Interviewer: What surface does this nanobody cover on its target, a thioesterase from Actinomycetes?

Designer: A helical face that mixes acidic and hydrophobic side chains, plus the neighbouring strand edge and loops. Every structure and binding effect described here is predicted by computation, not measured.

Interviewer: The target sequence is: MDAYGHVNNVVYLRYLEEARVDMLFVHAPTQGASRLAEGVVVAKHEIEYLKPLRFRPEPIRVETWVTRVENASFRLAYEVRDPDVVYARAASVMVPYDLVENRPRRLLPEERKVLETFLEAA

The starting binder is: QLQLVESGGGLVQPGGSLRLSCEASGFTVSDNDMAWYRQAPGKQRELVAFIFNSGKIRYADSVKGRFTISRDNAKNTVYLQMNSLRPEDTAIYYCAKLHPDGLFGYFLYWGKGTPVTVSS

Backbone model:
Amino acid sequence: MDAYGHVNNVVYLRYLEEARVDMLFVHAPTQGASRLAEGVVVAKHEIEYLKPLRFRPEPIRVETWVTRVENASFRLAYEVRDPDVVYARAASVMVPYDLVENRPRRLLPEERKVLETFLEAA
Amino acid sequence: QLQLVESGGGLVQPGGSLRLSCEASGFTVSDNDMAWYRQAPGKQRELVAFIFNSGKIRYADSVKGRFTISRDNAKNTVYLQMNSLRPEDTAIYYCAKLHPDGLFGYFLYWGKGTPVTVSS
């Protein structure tokens, strides 16, 4: 919380992280993309702060979807919002990772298929 | 040194109940995202229940209404209460911690697992 009672920039990043974990470690494995739970890295974040968000007891909605799936990466988009207001927009480039070999890896066909179920045309 | 020790597995009849425990050391359970996964022979490991450090909880559809994840911060322990058990719940159950690599990576750190067998 900043000095004006608003959600500070770090707290926005925590909202995005929870949504990302929910998609990749909760939803995707239940649909057959279990190897994503062995690891992913975030290669790039970008975030645009559109409107101040006050601290409040009500939950804030974080919408997350896939915008691109490539051979060895995929892109996520996010909106932090209420029904009529968008407080922030963000995007991430995600890279599947091989923890044993300690290096990036290609997406498996089953992982690509699952990520494509989250794909939203702009 | 991070450690996850699962216990409470065993043989149980269909319709029965078990409570699994995951005692953590080397980190604080309430500061981390924690989960239970399971793996049946010949199958991929699958999510059972996930509890975010925020307290938000998610369940796999196959266990909703039957299983409950919880944590006890004083004991640094995560629980999985499993009710109305079915033969298809037979698996090795693993506790997991989401482990960031310190930069921008996310990986699950796994316990050794505790076997659960549901059969008459």

Numbering runs sequentially along each chain, not by an antibody scheme. With the start as our reference, what happens with tyrosine in place of Arg58 and serine in place of Phe107?

Designer: Binder Arg58, in CDR2, forms a salt bridge with target Asp22 and touches Val26; Phe107, in CDR3, rests against target Gly39 and Leu99. The mutant underperforms in silico. No reliable binding geometry emerges, and either loss could be responsible.

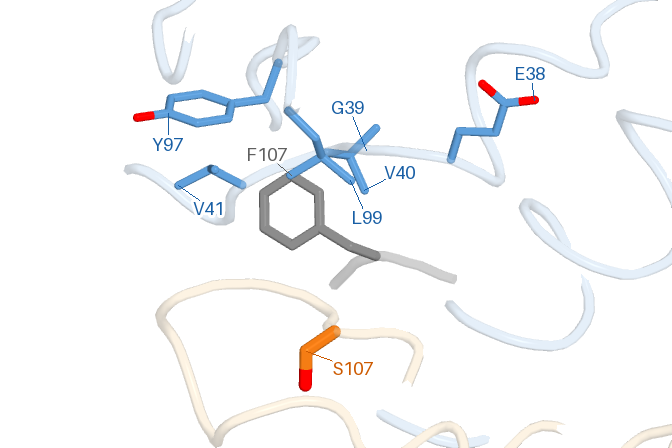
Serine (orange) in place of Phe107 (gray), with target residues including Gly39 and Leu99 (blue). These views use one predicted model apiece and draw its polar contacts as dashes; the text goes by what most predictions agree on, which may be fewer bonds.

Interviewer: And glycine in place of Ser54?

Designer: This CDR2 serine hydrogen-bonds to target Glu18. The predicted effect is negative. The binder's placement is uncertain, but glycine may loosen the loop besides removing the hydroxyl.

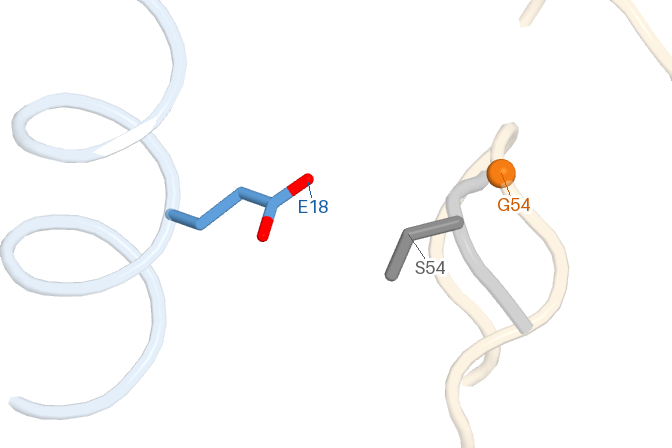
Glycine in place of Ser54, beside target Glu18.

Interviewer: What about valine in place of Phe52, tyrosine in place of Phe104 and histidine in place of Tyr106?

Designer: Phe52, in CDR2, covers target Glu18, Val21 and Asp22. In CDR3, Phe104 touches target Val41 and pairs backbones with Val42. Tyr106 hydrogen-bonds to target Glu17, Arg20 and the Val40 backbone while contacting Val21 and Phe25. This mutant is far less likely to bind, by the model. It yields no dependable complex; shrinking two well-connected aromatics is a plausible cause, though no substitution is isolated.

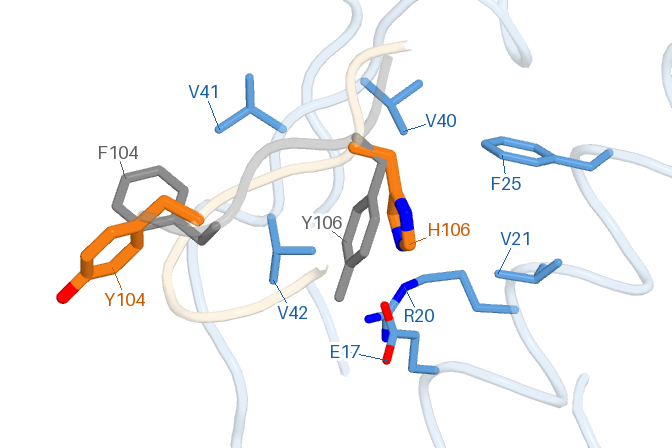
Histidine in place of Tyr106 and tyrosine in place of Phe104, near target Glu17, Arg20 and Val41.

Interviewer: How about tyrosine in place of Phe50 and serine in place of Gly105?

Designer: Phe50, in CDR2, sits on target Val21, Phe25 and Val26, while Gly105, in CDR3, grazes target Val40 and Val41. The pair is predicted to be deleterious, so the start remains the reference. Without a trustworthy structure, I can only suggest that hydroxyls suit these greasy surfaces poorly.

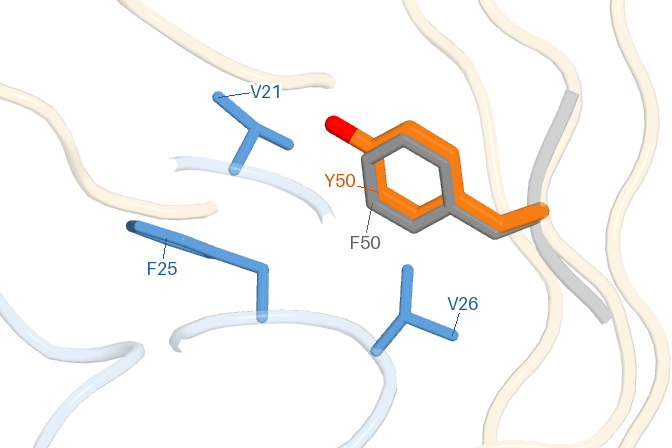
Tyrosine in place of Phe50, with target Val21, Phe25 and Val26.

Interviewer: What does tyrosine in place of Asp33 do?

Designer: That CDR1 aspartate only brushes target Val21. The mutant outperforms in silico and becomes the reference. Tyr33 hydrogen-bonds to target Glu17 and lies against it and Val21. It probably helps by filling space and removing a negative charge near an acidic helix.

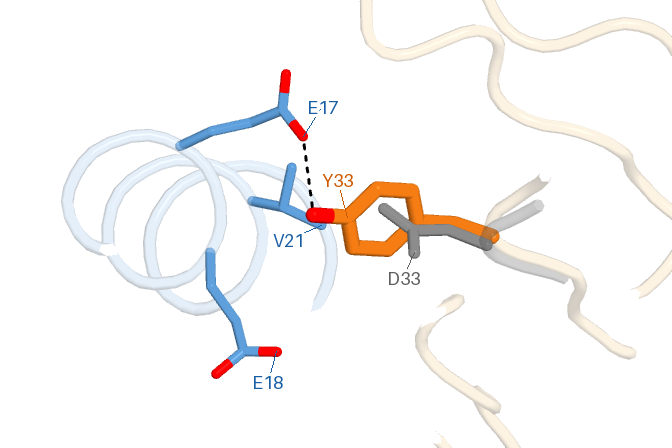
Tyrosine in place of Asp33, with target Glu17, Glu18 and Val21.

Interviewer: And arginine in place of Ser54?

Designer: The serine's partner is still target Glu18. The substitution is predicted to be neutral and is not kept. Arg54 leans against target Arg14, where added contact may offset the repulsion between like charges. The serine's hydrogen bond therefore seems dispensable in this background.

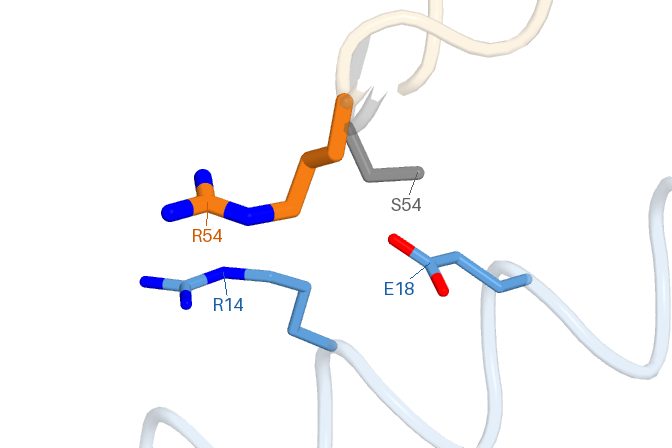
Arginine in place of Ser54, with target Arg14 and Glu18.

Interviewer: What of serine in place of Pro100 with phenylalanine in place of Gly105?

Designer: In CDR3, Pro100 contacts target Glu17, and Gly105 skims the target strand from Val40 to Val42. The predicted effect is positive, and both enter the reference. Ser100 has no stable partner, but Phe105 reaches target Val41, Tyr97 and Leu99, while binder Phe107 lets go of target Gly39 and Tyr97. Covering that hydrophobic patch may explain the gain, although the serine could contribute.

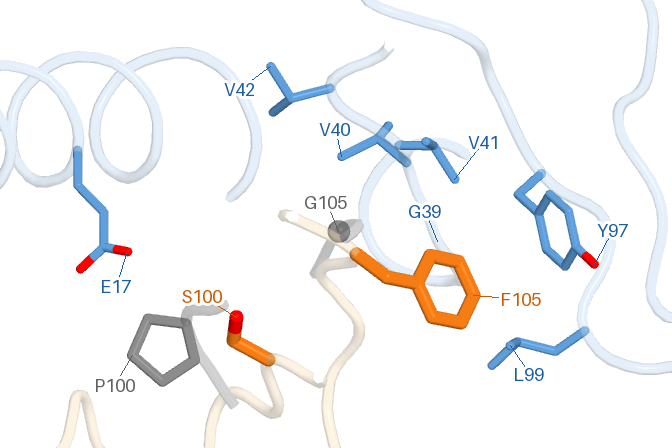
Phenylalanine in place of Gly105 and serine in place of Pro100, near target Glu17, Val41, Tyr97 and Leu99.

Interviewer: Suppose we have leucine in place of Tyr33 and proline in place of Phe107?

Designer: Tyr33 bonds to target Glu17 and touches Val21; Phe107 meets target Leu99. The combination is predicted to be severely damaging, with no convincing placement of the binder. Leucine cannot make tyrosine's hydrogen bond, and proline may distort CDR3, but their effects cannot be separated.

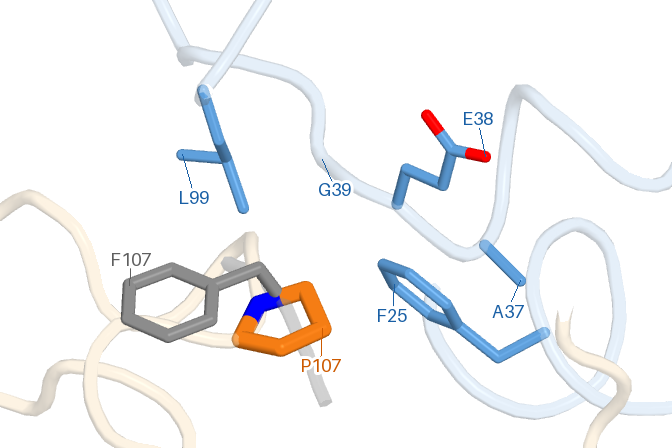
Proline in place of Phe107, near target Gly39 and Leu99.

Interviewer: And isoleucine in place of Asn53, with phenylalanine in place of Leu108?

Designer: Asn53, in CDR2, has no lasting contact, and Leu108, in CDR3, touches target Phe25 and Ala37. This mutant is more likely to bind, by the model, and takes over as the reference. Phe108 keeps both contacts and adds a backbone hydrogen bond to target Ala37, while Ile53 just reaches target Glu18. Binder Tyr33 and Ser54 also gain contacts with Glu18, though some packing elsewhere is lost. Either substitution might improve the fit.

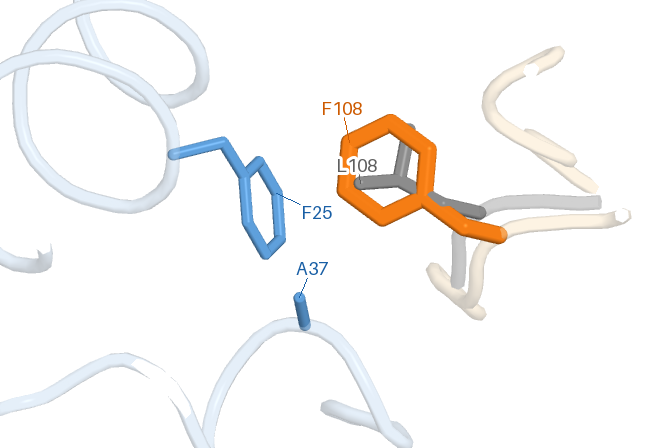
Phenylalanine in place of Leu108, with target Phe25 and Ala37.

Interviewer: What about glycine in place of both Leu103 and Phe104, plus leucine in place of Phe105?

Designer: Along CDR3, Leu103 touches target Leu13 and Glu17, Phe104 pairs backbones with target Val42, and Phe105 covers target Val40, Val41, Tyr97 and Leu99. The set is predicted to be advantageous and is carried forward. Gly103 makes no steady contact, Gly104 retains the backbone bond, and Leu105 holds target Val41 and Leu99. Binder Tyr106 regains packing against target Val40, while Phe108 loses its backbone bond. These contacts do not readily explain the gain.

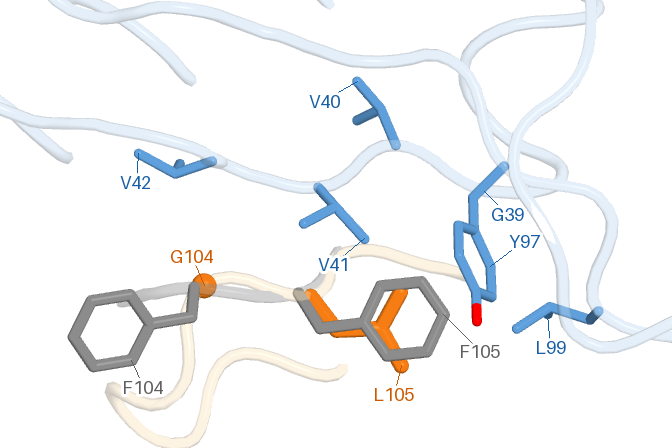
Leucine in place of Phe105 and glycine in place of Phe104, near target Val41, Val42 and Leu99.

Interviewer: How does arginine in place of Tyr33 fare?

Designer: The tyrosine now spans target Glu17, Glu18 and Val21, hydrogen-bonding to Glu17. In silico, the mutant underperforms. Arg33 forms salt bridges with both glutamates, yet binder Ser54 loses its bonds to target Glu18. The ring's fit apparently matters more here than complementary charge.

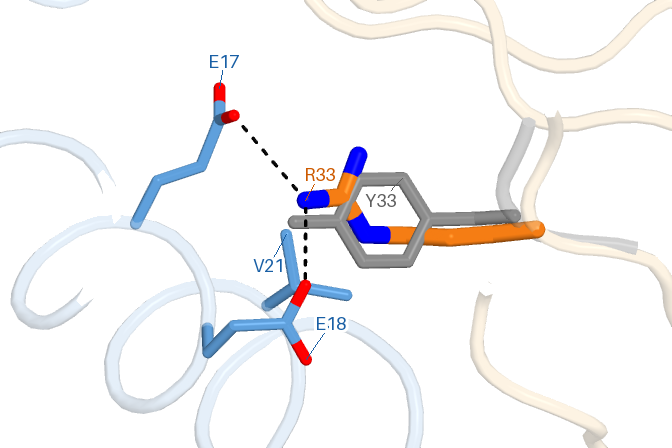
Arginine in place of Tyr33, with target Glu17, Glu18 and Val21.

Interviewer: And phenylalanine in place of Tyr33, with tyrosine in place of Ile53?

Designer: Tyr33 has those same contacts, and Ile53 lightly touches target Glu18. The prediction is about unchanged, so the reference stands. Phe33 preserves the packing without the hydrogen bond, while Tyr53 bonds to target Glu17 and the Arg14 backbone. One substitution may be compensating for the other.

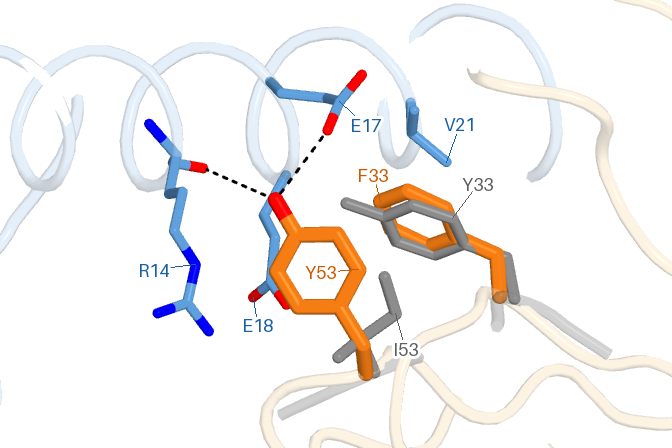
Phenylalanine in place of Tyr33 and tyrosine in place of Ile53, with target Arg14, Glu17, Glu18 and Val21.

Interviewer: What comes of glycine in place of Ser100 and methionine in place of Phe108?

Designer: In this reference, Ser100 hydrogen-bonds to target Glu17, and Phe108 lies on target Phe25 and Ala37. The pair is predicted to be tolerated, without gain, and is not adopted. Gly100 loses its bond, and binder Tyr106 its bond to target Arg20. Met108 still touches target Phe25 and pairs backbones with Ala37, perhaps balancing the losses.

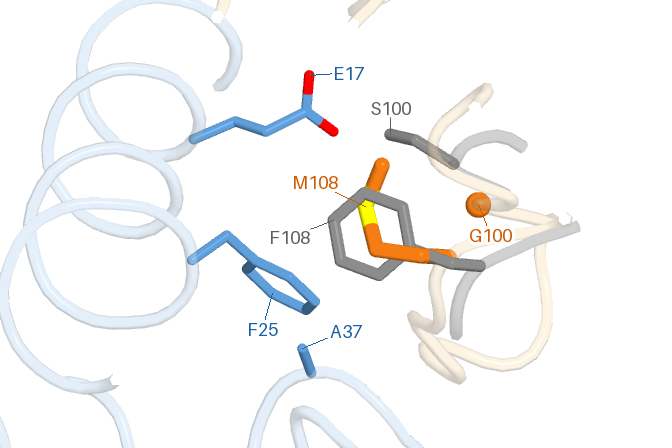
Methionine in place of Phe108 and glycine in place of Ser100, with target Glu17, Phe25 and Ala37.

Interviewer: What about glutamate in place of Phe52?

Designer: The ring covers target Glu18, Val21, Asp22 and Val26. Here the predicted effect is negative. Glu52 sits close to target Glu18 and Asp22, and binder Lys56 loses its salt bridge to the latter. Charge repulsion and lost hydrophobic cover are the likely reasons.

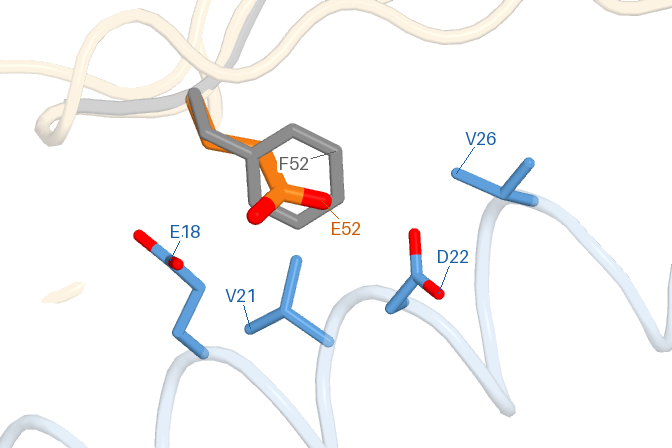
Glutamate in place of Phe52, with target Glu18, Val21, Asp22 and Val26.

Interviewer: And phenylalanine in place of Gly104, with isoleucine in place of Leu105?

Designer: Gly104 bonds to the backbone of target Val42, and Leu105 contacts target Val41 and Leu99. This mutant is predicted to be neutral, leaving the reference as it is. Phe104 keeps the bond and touches target Val41, while Ile105 reaches only that valine. Position 104 seems to work mainly through its backbone.

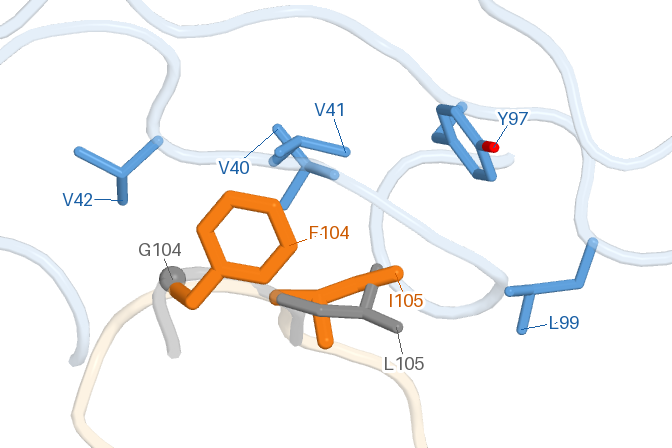
Isoleucine in place of Leu105 and phenylalanine in place of Gly104, near target Val41, Val42 and Leu99.

Interviewer: Which design comes out best overall?

Designer: The one carrying Tyr33, Ile53, Ser100, Gly103, Gly104, Leu105 and Phe108. It far outperforms the start in silico, with a confidently modelled interface. Its sequence is: QLQLVESGGGLVQPGGSLRLSCEASGFTVSDNYMAWYRQAPGKQRELVAFIFISGKIRYADSVKGRFTISRDNAKNTVYLQMNSLRPEDTAIYYCAKLHSDGGGLYFFYWGKGTPVTVSS

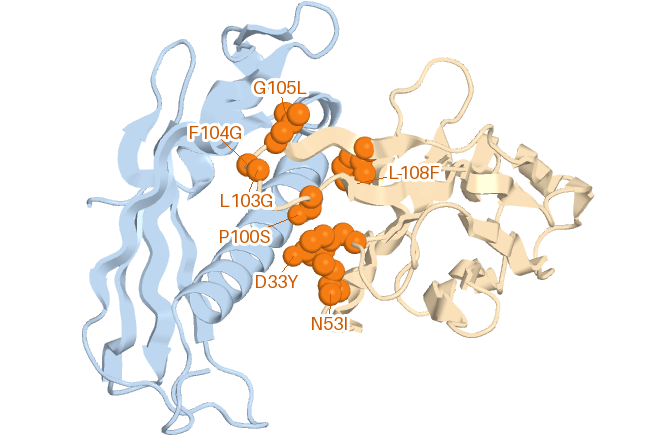
The final complex, with the target pale blue, the binder pale orange and side chains that differ from the start as orange spheres.

Interviewer: So what does this target want from a binder?

Designer: Over the target helix, the predictions favor aromatic rings at binder positions 33, 50 and 52, covering target Val21 and Val26. Around them, the target's acids take polar partners: Glu17 pairs with binder Tyr33 and Tyr106, Glu18 with binder Ser54, and Asp22 with binder Lys56 and Arg58.

Along the strand edge, they favor backbone pairing from binder positions 104 and 106, with hydrophobic side chains at 105 and 107 near target Leu99, and at 98 and 108 against target Phe25. Bulk at 103 and 104 appears unnecessary.

They disfavor acidic residues at binder positions 33 and 52, arginine at 33 and glycine at 54. Replacing Phe50, Arg58, Tyr106 or Phe107 also looks risky, though that evidence comes only from combined substitutions.